The target is a DUF427 domain-containing protein from Alphaproteobacteria.

Target sequence: MARATLNGVVLADSEAVEIVEGCLYFPGDRVAVERLEPCRIRTICPWRGVATYYDVRVDDHVEPAAAWSYEEPKRRARRLEGHVAFWKAIDVEP

Starting nanobody, numbered sequentially along the chain: QVQLVESGGGLVQPGGSLRLSCAASGRGFSDYQINWVRQPPGKGLEWVSGISGSGRTITYADSVEGRFTIIRDNDKKMVYLQMTSLKTEDTAVYYCAKGEYTSFGLLLSYEGQGTQVTVSS

Backbone model:
């Protein structure tokens, strides 16, 4: 069971995740999407495509741009479509 | 530190030309890679072109290479996107964005309202 938490709050959990370059990507239906707010940060990866970033909110605390997803991944990264990954202060356990 | 504002959008016929402007304010403009990104109606944001702080490195998305030219004037704190041979698929809101390389790739942030480009007969 892979899990992502912030301040003891579960943001995602799943028995099945995609793992790419050491990052765990959670299926979107296993993510607390109500705690994610799109922000105006992107990364461009030549083979994965454009990642959309989200601020992660737990109670009064906001971690800026602490989650990302590929809504329209490139062909080689199609398995990541709709999956969400976390970093920064988000605790991610495989 | 650097604030970017887009302008120059409009309505144009297929095959037409248009020049977008990105005006910078604040410090350190020449230190940033500047990029154009766009959001077509009902779709996600896509990267269009980028130019390094010095202007020495220029890149384009495949869909615009040969038709669009990115130009930088550090003295005037301006970046331009010269668009030619416009197609209906180029219809989008265009943003200019600050760029920085990270271990995940090129990180972009944008703050402006963007400028609408509509290519329609």
């Amino acid at each position: 069971m892979a899990r992502a938490t912030l301040n003891g709050v579960v943001l995602a959990d799943s028995e099945a995740v995609e793992i790419v370059e050491g990052c765990l990507y959670f299926p979107g239906d296993r993510v607390a999407v109500e705690r994610l707010e799109p922000c105006r940060i992107r990364t461009i990866c030549p083979w994965r495509g454009v990642a959309t970033y989200y601020d992660v909110r737990v109670d009064d605390h906001v971690e800026p741009a602490a989650a990302w997803s590929y809504e329209e991944p490139k062909r080689r990264a199609r398995r990541l479509e709709g999956h969400v990954a976390f970093w920064k202060a988000i605790d991610v356990e495989p | 530190q650097v604030q970017l504002v887009e302008s120059g959008g409009g309505l144009v016929q297929p095959g037409g030309s248009l020049r977008l402007s990105c005006a910078a304010s604040g410090r350190g403009f020449s230190d940033y890679q500047i990029n154009w990104v766009r959001q077509p109606p009902g779709k996600g944001l896509e990267w269009v072109s980028g130019i390094s702080g010095s202007g020495r490195t220029i890149t384009y998305a495949d869909s615009v290479e040969g038709r669009f030219t990115i130009i930088r004037d550090n003295d005037k704190k301006m970046v331009y996107l010269q668009m030619t041979s416009l197609k209906t698929e180029d219809t989008a809101v265009y943003y200019c964005a600050k760029g920085e390389y990270t271990s995940f790739g090129l990180l972009l942030s944008y703050e402006g309202q963007g400028t609408q480009v509509t290519v329609s007969s």

All structures and effects here are computed predictions, and none has been measured in a lab.

## Step 1: L106W

With L106W, predicted binding comes out far weaker than for the starting design. The binder's L106 forms a backbone-to-backbone hydrogen bond with target I44 and rests its side chain against the same residue. The tryptophan variant cannot be placed on the target with confidence. Its large ring may fit poorly where the two backbones come so close, and L106 is kept.

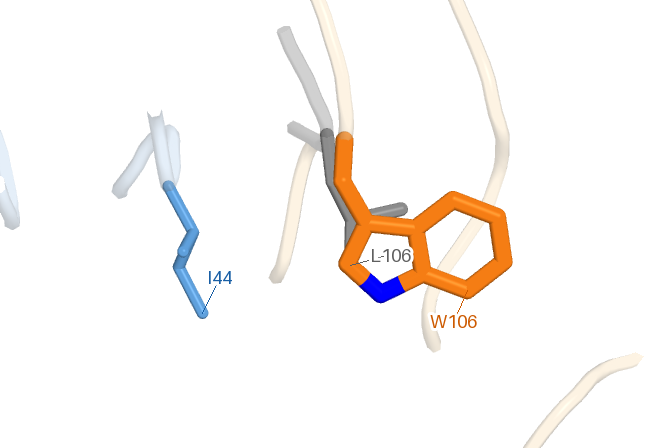
L106W beside target I44, with the old side chain in gray, the new one in orange and the target in blue. The close-ups each come from a single predicted structure, whose polar contacts are dashed; a bond that most other predictions lack is treated as absent in the text.

## Step 2: F104L

Once F104L is made, the modelled interaction with the target is strengthened. The binder's F104 lies against target W68 and W87, while leucine keeps only the W68 contact. The contacts alone do not explain the gain, though a smaller, more flexible hydrophobic side chain may settle more easily here. This variant becomes the best design so far.

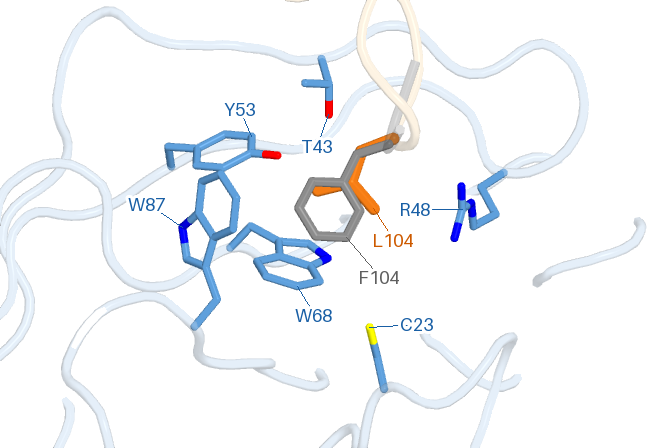
F104L among target C23, T43, R48, Y53, W68 and W87.

## Step 3: L104Q/S109M/Y110Q

For L104Q/S109M/Y110Q, predicted affinity is greatly diminished versus the best design so far. Beforehand, binder L104 contacts target W68, binder S109 grazes target R40 and I41, and binder Y110 meets target R40 through both backbone and side chain. The variant has no reliable bound arrangement and is dropped. Trading nonpolar surface for glutamine is a plausible cause, but the substitutions cannot be judged separately here.

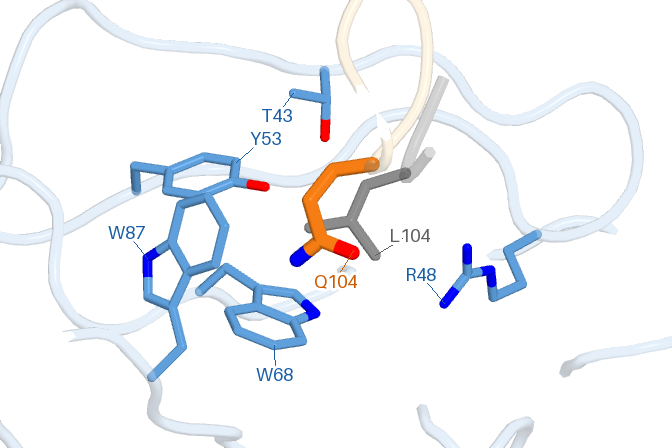
L104Q with target T43, R48, Y53, W68 and W87.

## Step 4: L104V/L106Q/Y110Q

The model says L104V/L106Q/Y110Q severely weakens the interface. The binder's L104, L106 and Y110 sit against target W68, I44 and R40 respectively, and after their replacement the binder's position is uncertain. Valine shortens the reach toward W68, while the glutamines put polar amides in place of packing surfaces. Any of these could contribute, and none is carried forward.

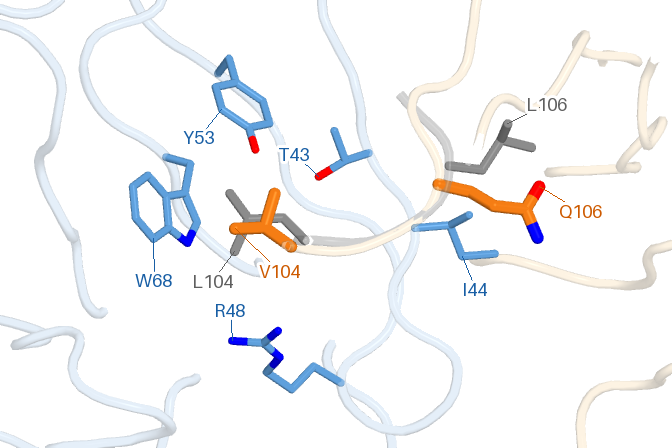
L104V/L106Q with target T43, I44, R48, Y53 and W68.

## Step 5: Y110Q

With Y110Q alone, computed binding comes out far weaker than for the best design so far. The binder's tyrosine pairs its backbone with target R40 and lies along that residue, whereas glutamine yields no dependable complex. Glutamine could make the same backbone bond, so the ring is probably what is missed. Y110 stays, and its loss could by itself account for the outcomes of steps 3 and 4.

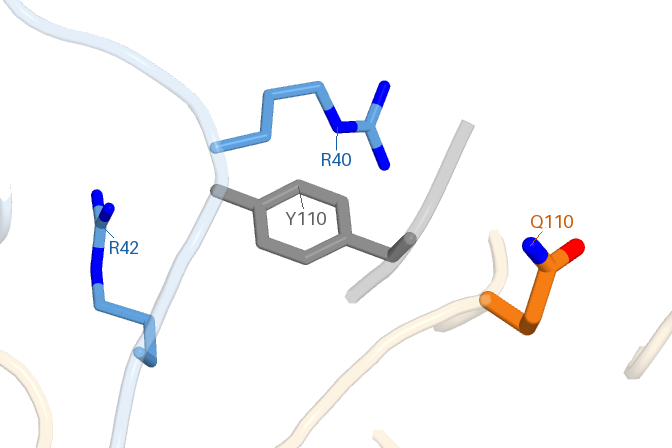
Y110Q next to target R40 and R42.

## Step 6: L108A

Once L108A is made, the predicted interaction is undermined. The binder's L108 hydrogen-bonds through its backbone to that of target R42 and leans on target I44. With alanine, the model does not settle on a binding mode. A methyl group is likely too short to cover the hydrophobic I44 side chain, and leucine is retained.

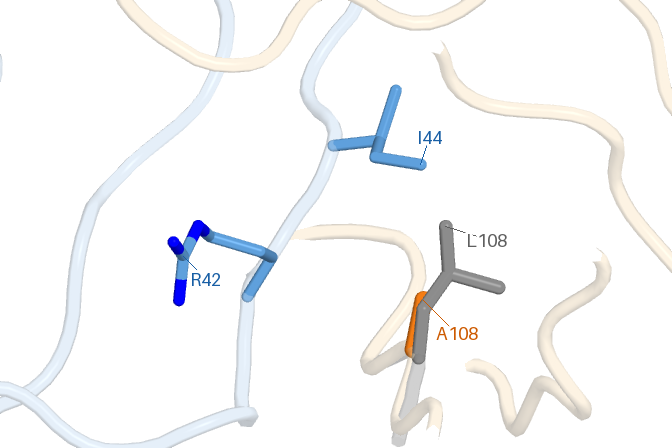
L108A next to target R42 and I44.

## Step 7: S30K/L106R/S109I

Expected affinity for S30K/L106R/S109I falls far below that of the best design so far. In the binder, S30 has no consistent contact and S109 only brushes the target, but L106 both bonds to and covers target I44. The variant cannot be docked convincingly and is set aside. A charged arginine beside I44 is the natural suspect, although this step does not isolate it.

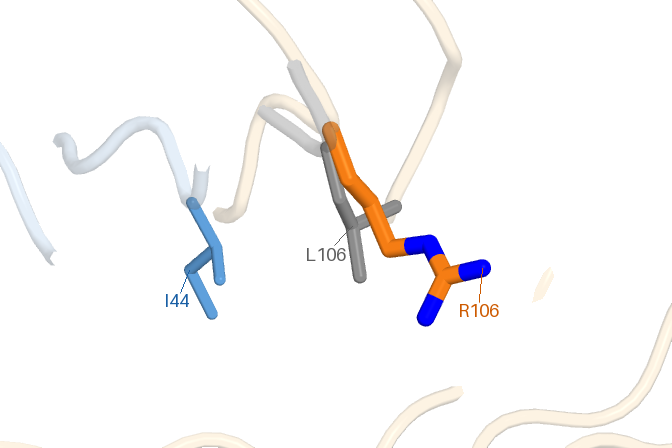
L106R beside target I44.

## Step 8: T102I

The model says T102I greatly strengthens the interface. The binder's T102 makes only glancing contact with target T43, while isoleucine nestles against both T43 and target W87. Isoleucine keeps threonine's branched shape but replaces the hydroxyl with a longer nonpolar arm, which probably fills space beside the tryptophan ring. The best design so far now carries T102I/F104L.

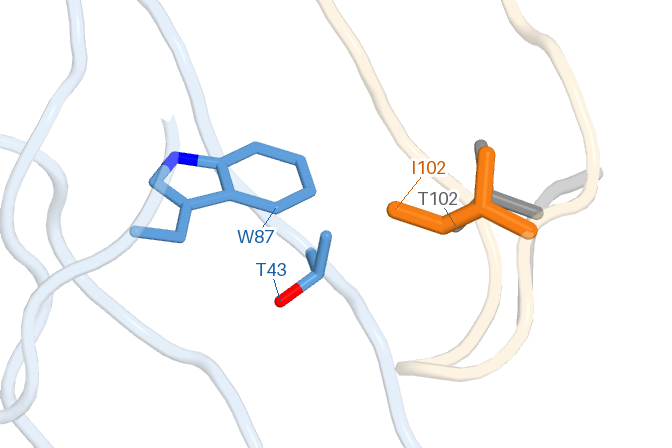
T102I with target T43 and W87.

## Step 9: L107K/L108S/Y110W

With L107K/L108S/Y110W, predicted binding comes out far weaker than for T102I/F104L. Binder L107 normally covers target I41 and T43, while binder L108 and Y110 pair with the backbone of the same target stretch. No trustworthy complex emerges for the variant, which is dropped. The added charge, the small polar serine and the larger ring could each disturb this segment.

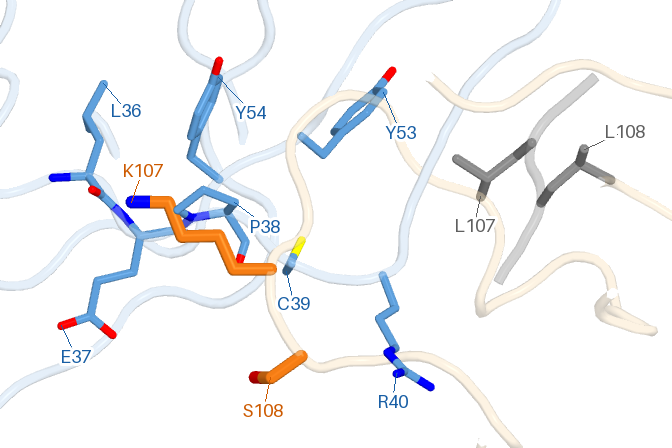
L107K/L108S, with the variant laid onto the earlier design's pose, near target L36 to R40, Y53 and Y54.

## Step 10: Y32D/L107I/L108A

Once Y32D/L107I/L108A is made, the modelled interaction is badly undermined. Binder Y32 has no lasting contact, whereas the two leucines together cover target I41, T43 and I44. The variant's placement is too uncertain to read new contacts from. L108A is already unfavorable alone in step 6, and the larger drop here may reflect the other substitutions or the changed background. All are discarded.

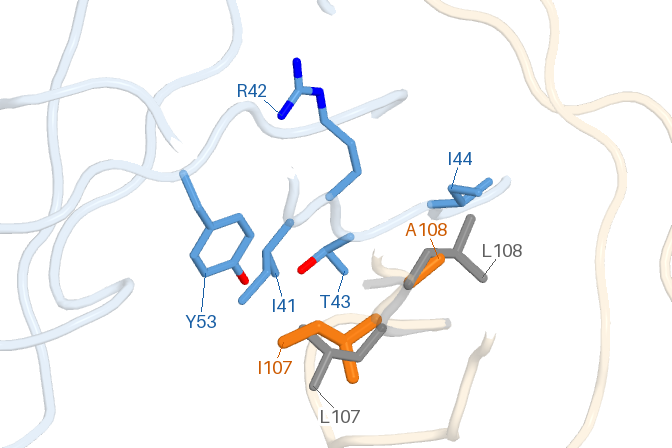
L107I/L108A with target I41, R42, T43, I44 and Y53.

## Step 11: L104F

For L104F, predicted affinity is diminished versus the best design so far. Binder L104 touches target W68, but the restored phenylalanine turns to target W87, and binder I102 loses its own contact there. This suggests that the two binder side chains compete for room at W87. A new hydrogen bond from binder Y110 to target R42 does not make up the difference. Leucine is preferred, as in step 2, and stays.

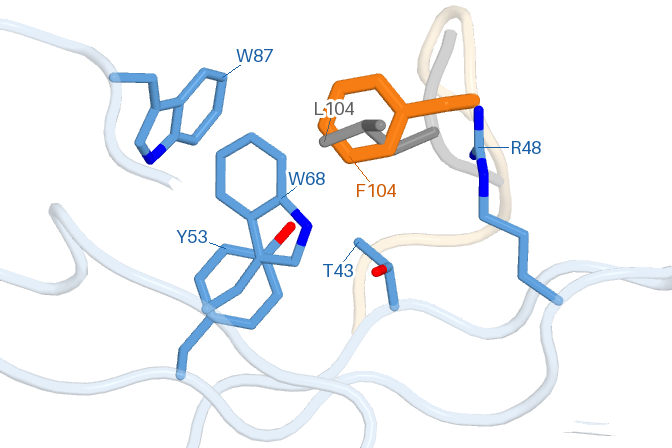
L104F among target T43, R48, Y53, W68 and W87.

## Step 12: L106Q

The model says L106Q sharply weakens the interface. In the best design so far, the only steady contact of binder L106 is its backbone bond to target I44, yet glutamine leaves the binder without a credible docking position. That bond alone does not explain the result. A nonpolar side chain may help shield the pairing from water or shape the loop, and L106 remains.

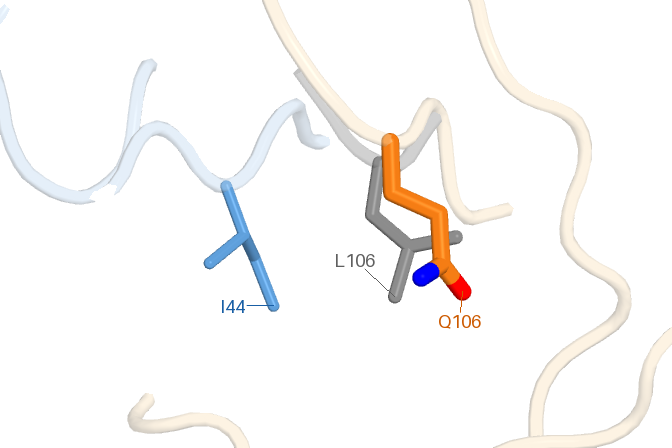
L106Q beside target I44.

## Step 13: I102V

With I102V, computed binding comes out weaker than for the best design so far. The binder's I102 reaches target T43 and W87, but valine only skims T43, much as threonine does in the starting design. Since valine is nonpolar and about the size of threonine, isoleucine's extra length appears to matter beyond simply removing a hydroxyl. I102 is kept.

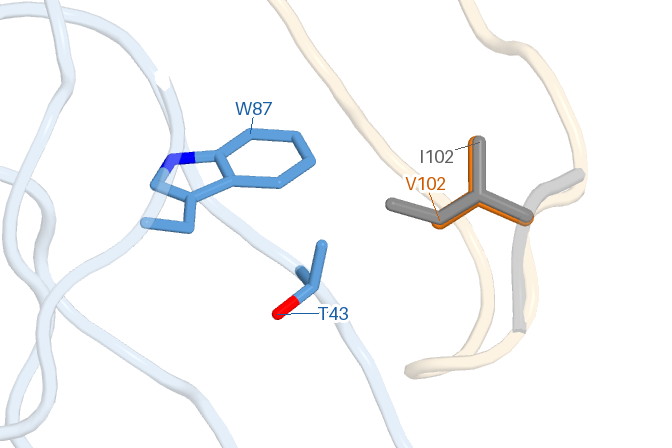
I102V with target T43 and W87.

## Step 14: Q33S/S103P/L108I

Once Q33S/S103P/L108I is made, the predicted interaction is strengthened. Binder I108 keeps the backbone bond to target R42 and the contact with target I44, and now presses against R42 as well. Binder L106 also regains its packing against I44.

Binder position 33 has no stable contact before or after, and P103 gives up serine's faint touch on target R48. The contacts point toward L108I, but proline might also stiffen the loop, so no single substitution can be credited. All three join the best design so far.

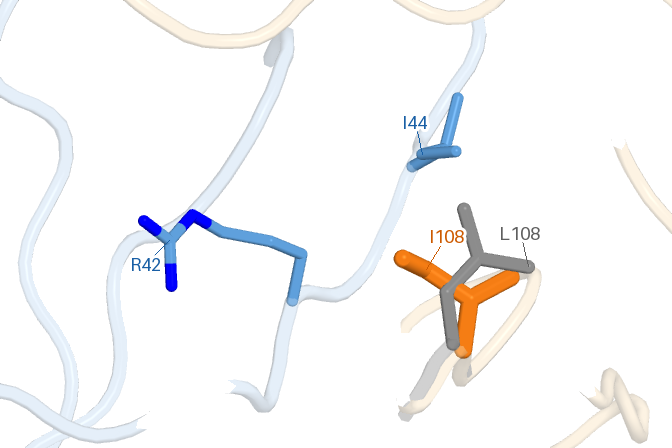
L108I next to target R42 and I44.

## Step 15: I108V

For I108V, expected affinity is about the same as for the best design so far. Valine preserves the backbone bond to target R42 and the packing against target R42 and I44. A shorter branched side chain thus seems sufficient at binder position 108, unlike at 102. With no clear gain, I108 stays.

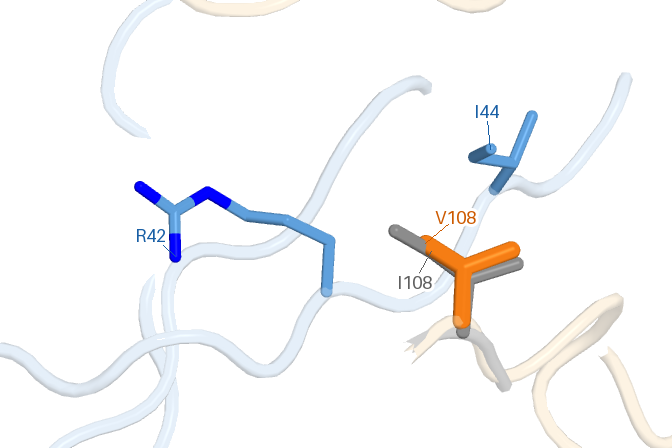
I108V next to target R42 and I44.

## Step 16: L104Q/G105V/Y110W

The model says L104Q/G105V/Y110W greatly weakens the interface. Binder Q104 leaves target W68 and only brushes target I44, C45 and P46, while binder I102 comes away from target T43. Binder V105 meets target C45, where glycine only grazed I44, and binder W110 keeps the contacts with target R40 while adding target R42.

The lost packing at 102 and 104 may outweigh these additions, though the individual effects are unresolved. The variant is not carried forward.

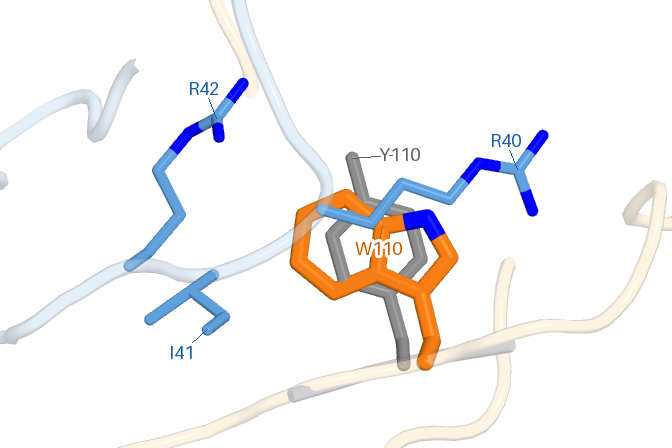
Y110W with target R40, I41 and R42.

## Step 17: L106Y/I108W/Y110Q

With L106Y/I108W/Y110Q, predicted binding comes out far weaker than for the best design so far. The substituted positions keep their backbone bonds, and binder W108 still lies against target R42 and I44. However, binder Y106 no longer covers I44, and the side chain of binder Q110 shifts from target R40 to R42, where it forms a hydrogen bond.

Elsewhere, binder L107 loses target I41 and T43, and binder E111 loses its backbone hydrogen bond to target R40. Binder N35 and V37 now reach target I44, with V37 also meeting target V50. This suggests a shifted, less favorable fit, and the variant is dropped.

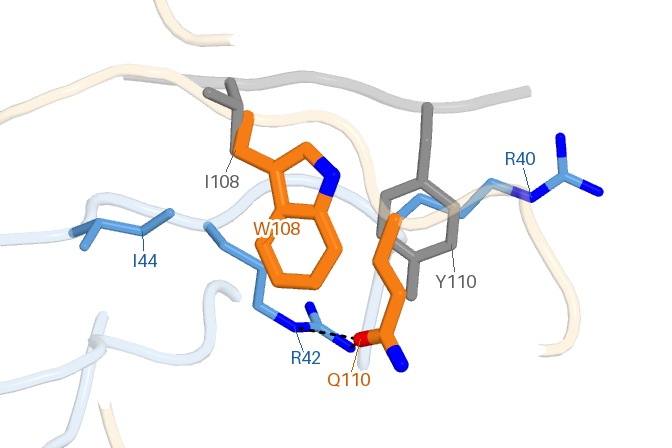
I108W/Y110Q with target R40, R42 and I44.

## Step 18: Y110E

Once Y110E is made, the modelled interaction is severely undermined. Glutamate might seem a good partner for target R40, but it holds no steady contact, losing both tyrosine's backbone bond and its packing. Binder L106 also stops packing against target I44. Binder E111 gains a salt bridge with target R40, and binder G44 a backbone hydrogen bond to target E72, without compensating. As in step 5, the ring appears important, and Y110 is retained.

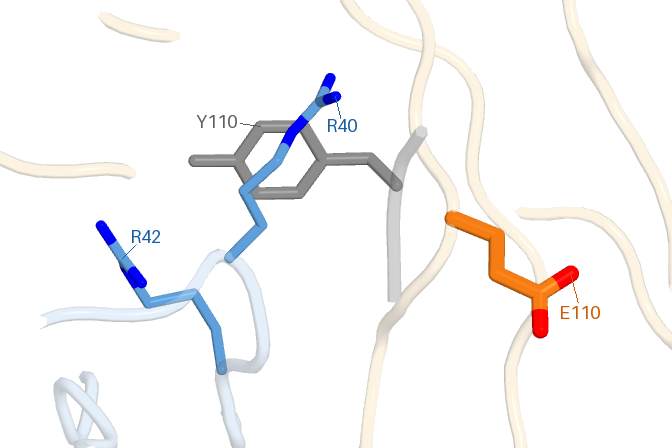
Y110E next to target R40 and R42.

## Step 19: L106S

For L106S, predicted affinity is greatly diminished versus the best design so far. Serine keeps the backbone bond to target I44 but loses the side-chain contact, and a new contact between binder L45 and target R42 does not offset this. Together with L106W and L106Q, the result suggests that this position needs a medium-sized nonpolar side chain. Leucine stays.

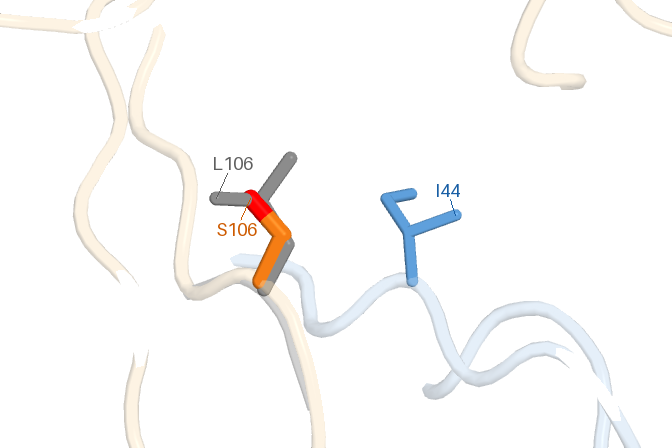
L106S beside target I44.

## Best design overall

The best design is the one from step 14, which carries Q33S/T102I/S103P/F104L/L108I. It is predicted to bind far better than the starting design, and its interface is modelled with confidence.

Final sequence: QVQLVESGGGLVQPGGSLRLSCAASGRGFSDYSINWVRQPPGKGLEWVSGISGSGRTITYADSVEGRFTIIRDNDKKMVYLQMTSLKTEDTAVYYCAKGEYIPLGLLISYEGQGTQVTVSS

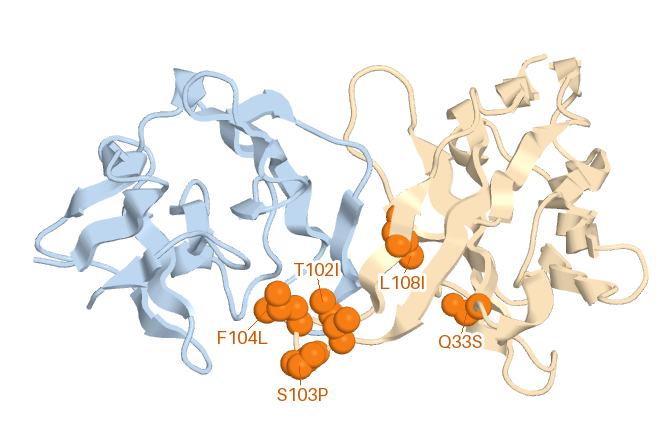
The whole final complex, with the target in pale blue, the binder in pale orange and the side chains that differ from the start as orange spheres.

## What this target wants from a binder

The predictions favor a binder loop that runs alongside target R40 to I44, a mostly strand segment. Binder positions 106, 108 and 110 pair backbone to backbone with target I44, R42 and R40 respectively, and binder E111 and G112 add backbone hydrogen bonds to R40. Around this pairing, binder W47 contacts target I44, and binder L107 covers target I41 and T43. Leucine is the safe choice at 107, although alternatives there appear only in combined variants.

The favored side chains are mostly aliphatic and closely matched in size. Binder position 102 does best with isoleucine against target T43, and 104 with leucine against target W68. Position 106 favors leucine over target I44, while 108 accepts isoleucine or valine across target R42 and I44. At 110, the predictions favor tyrosine lying against target R40.

The predictions argue against polar or very bulky residues at binder position 106, glutamine or glutamate at 110, alanine at 108, phenylalanine at 104 and shorter side chains at 102. They favor preserving the packing along the paired backbones, since variants that lose it fare poorly even when they gain a salt bridge or new contacts elsewhere.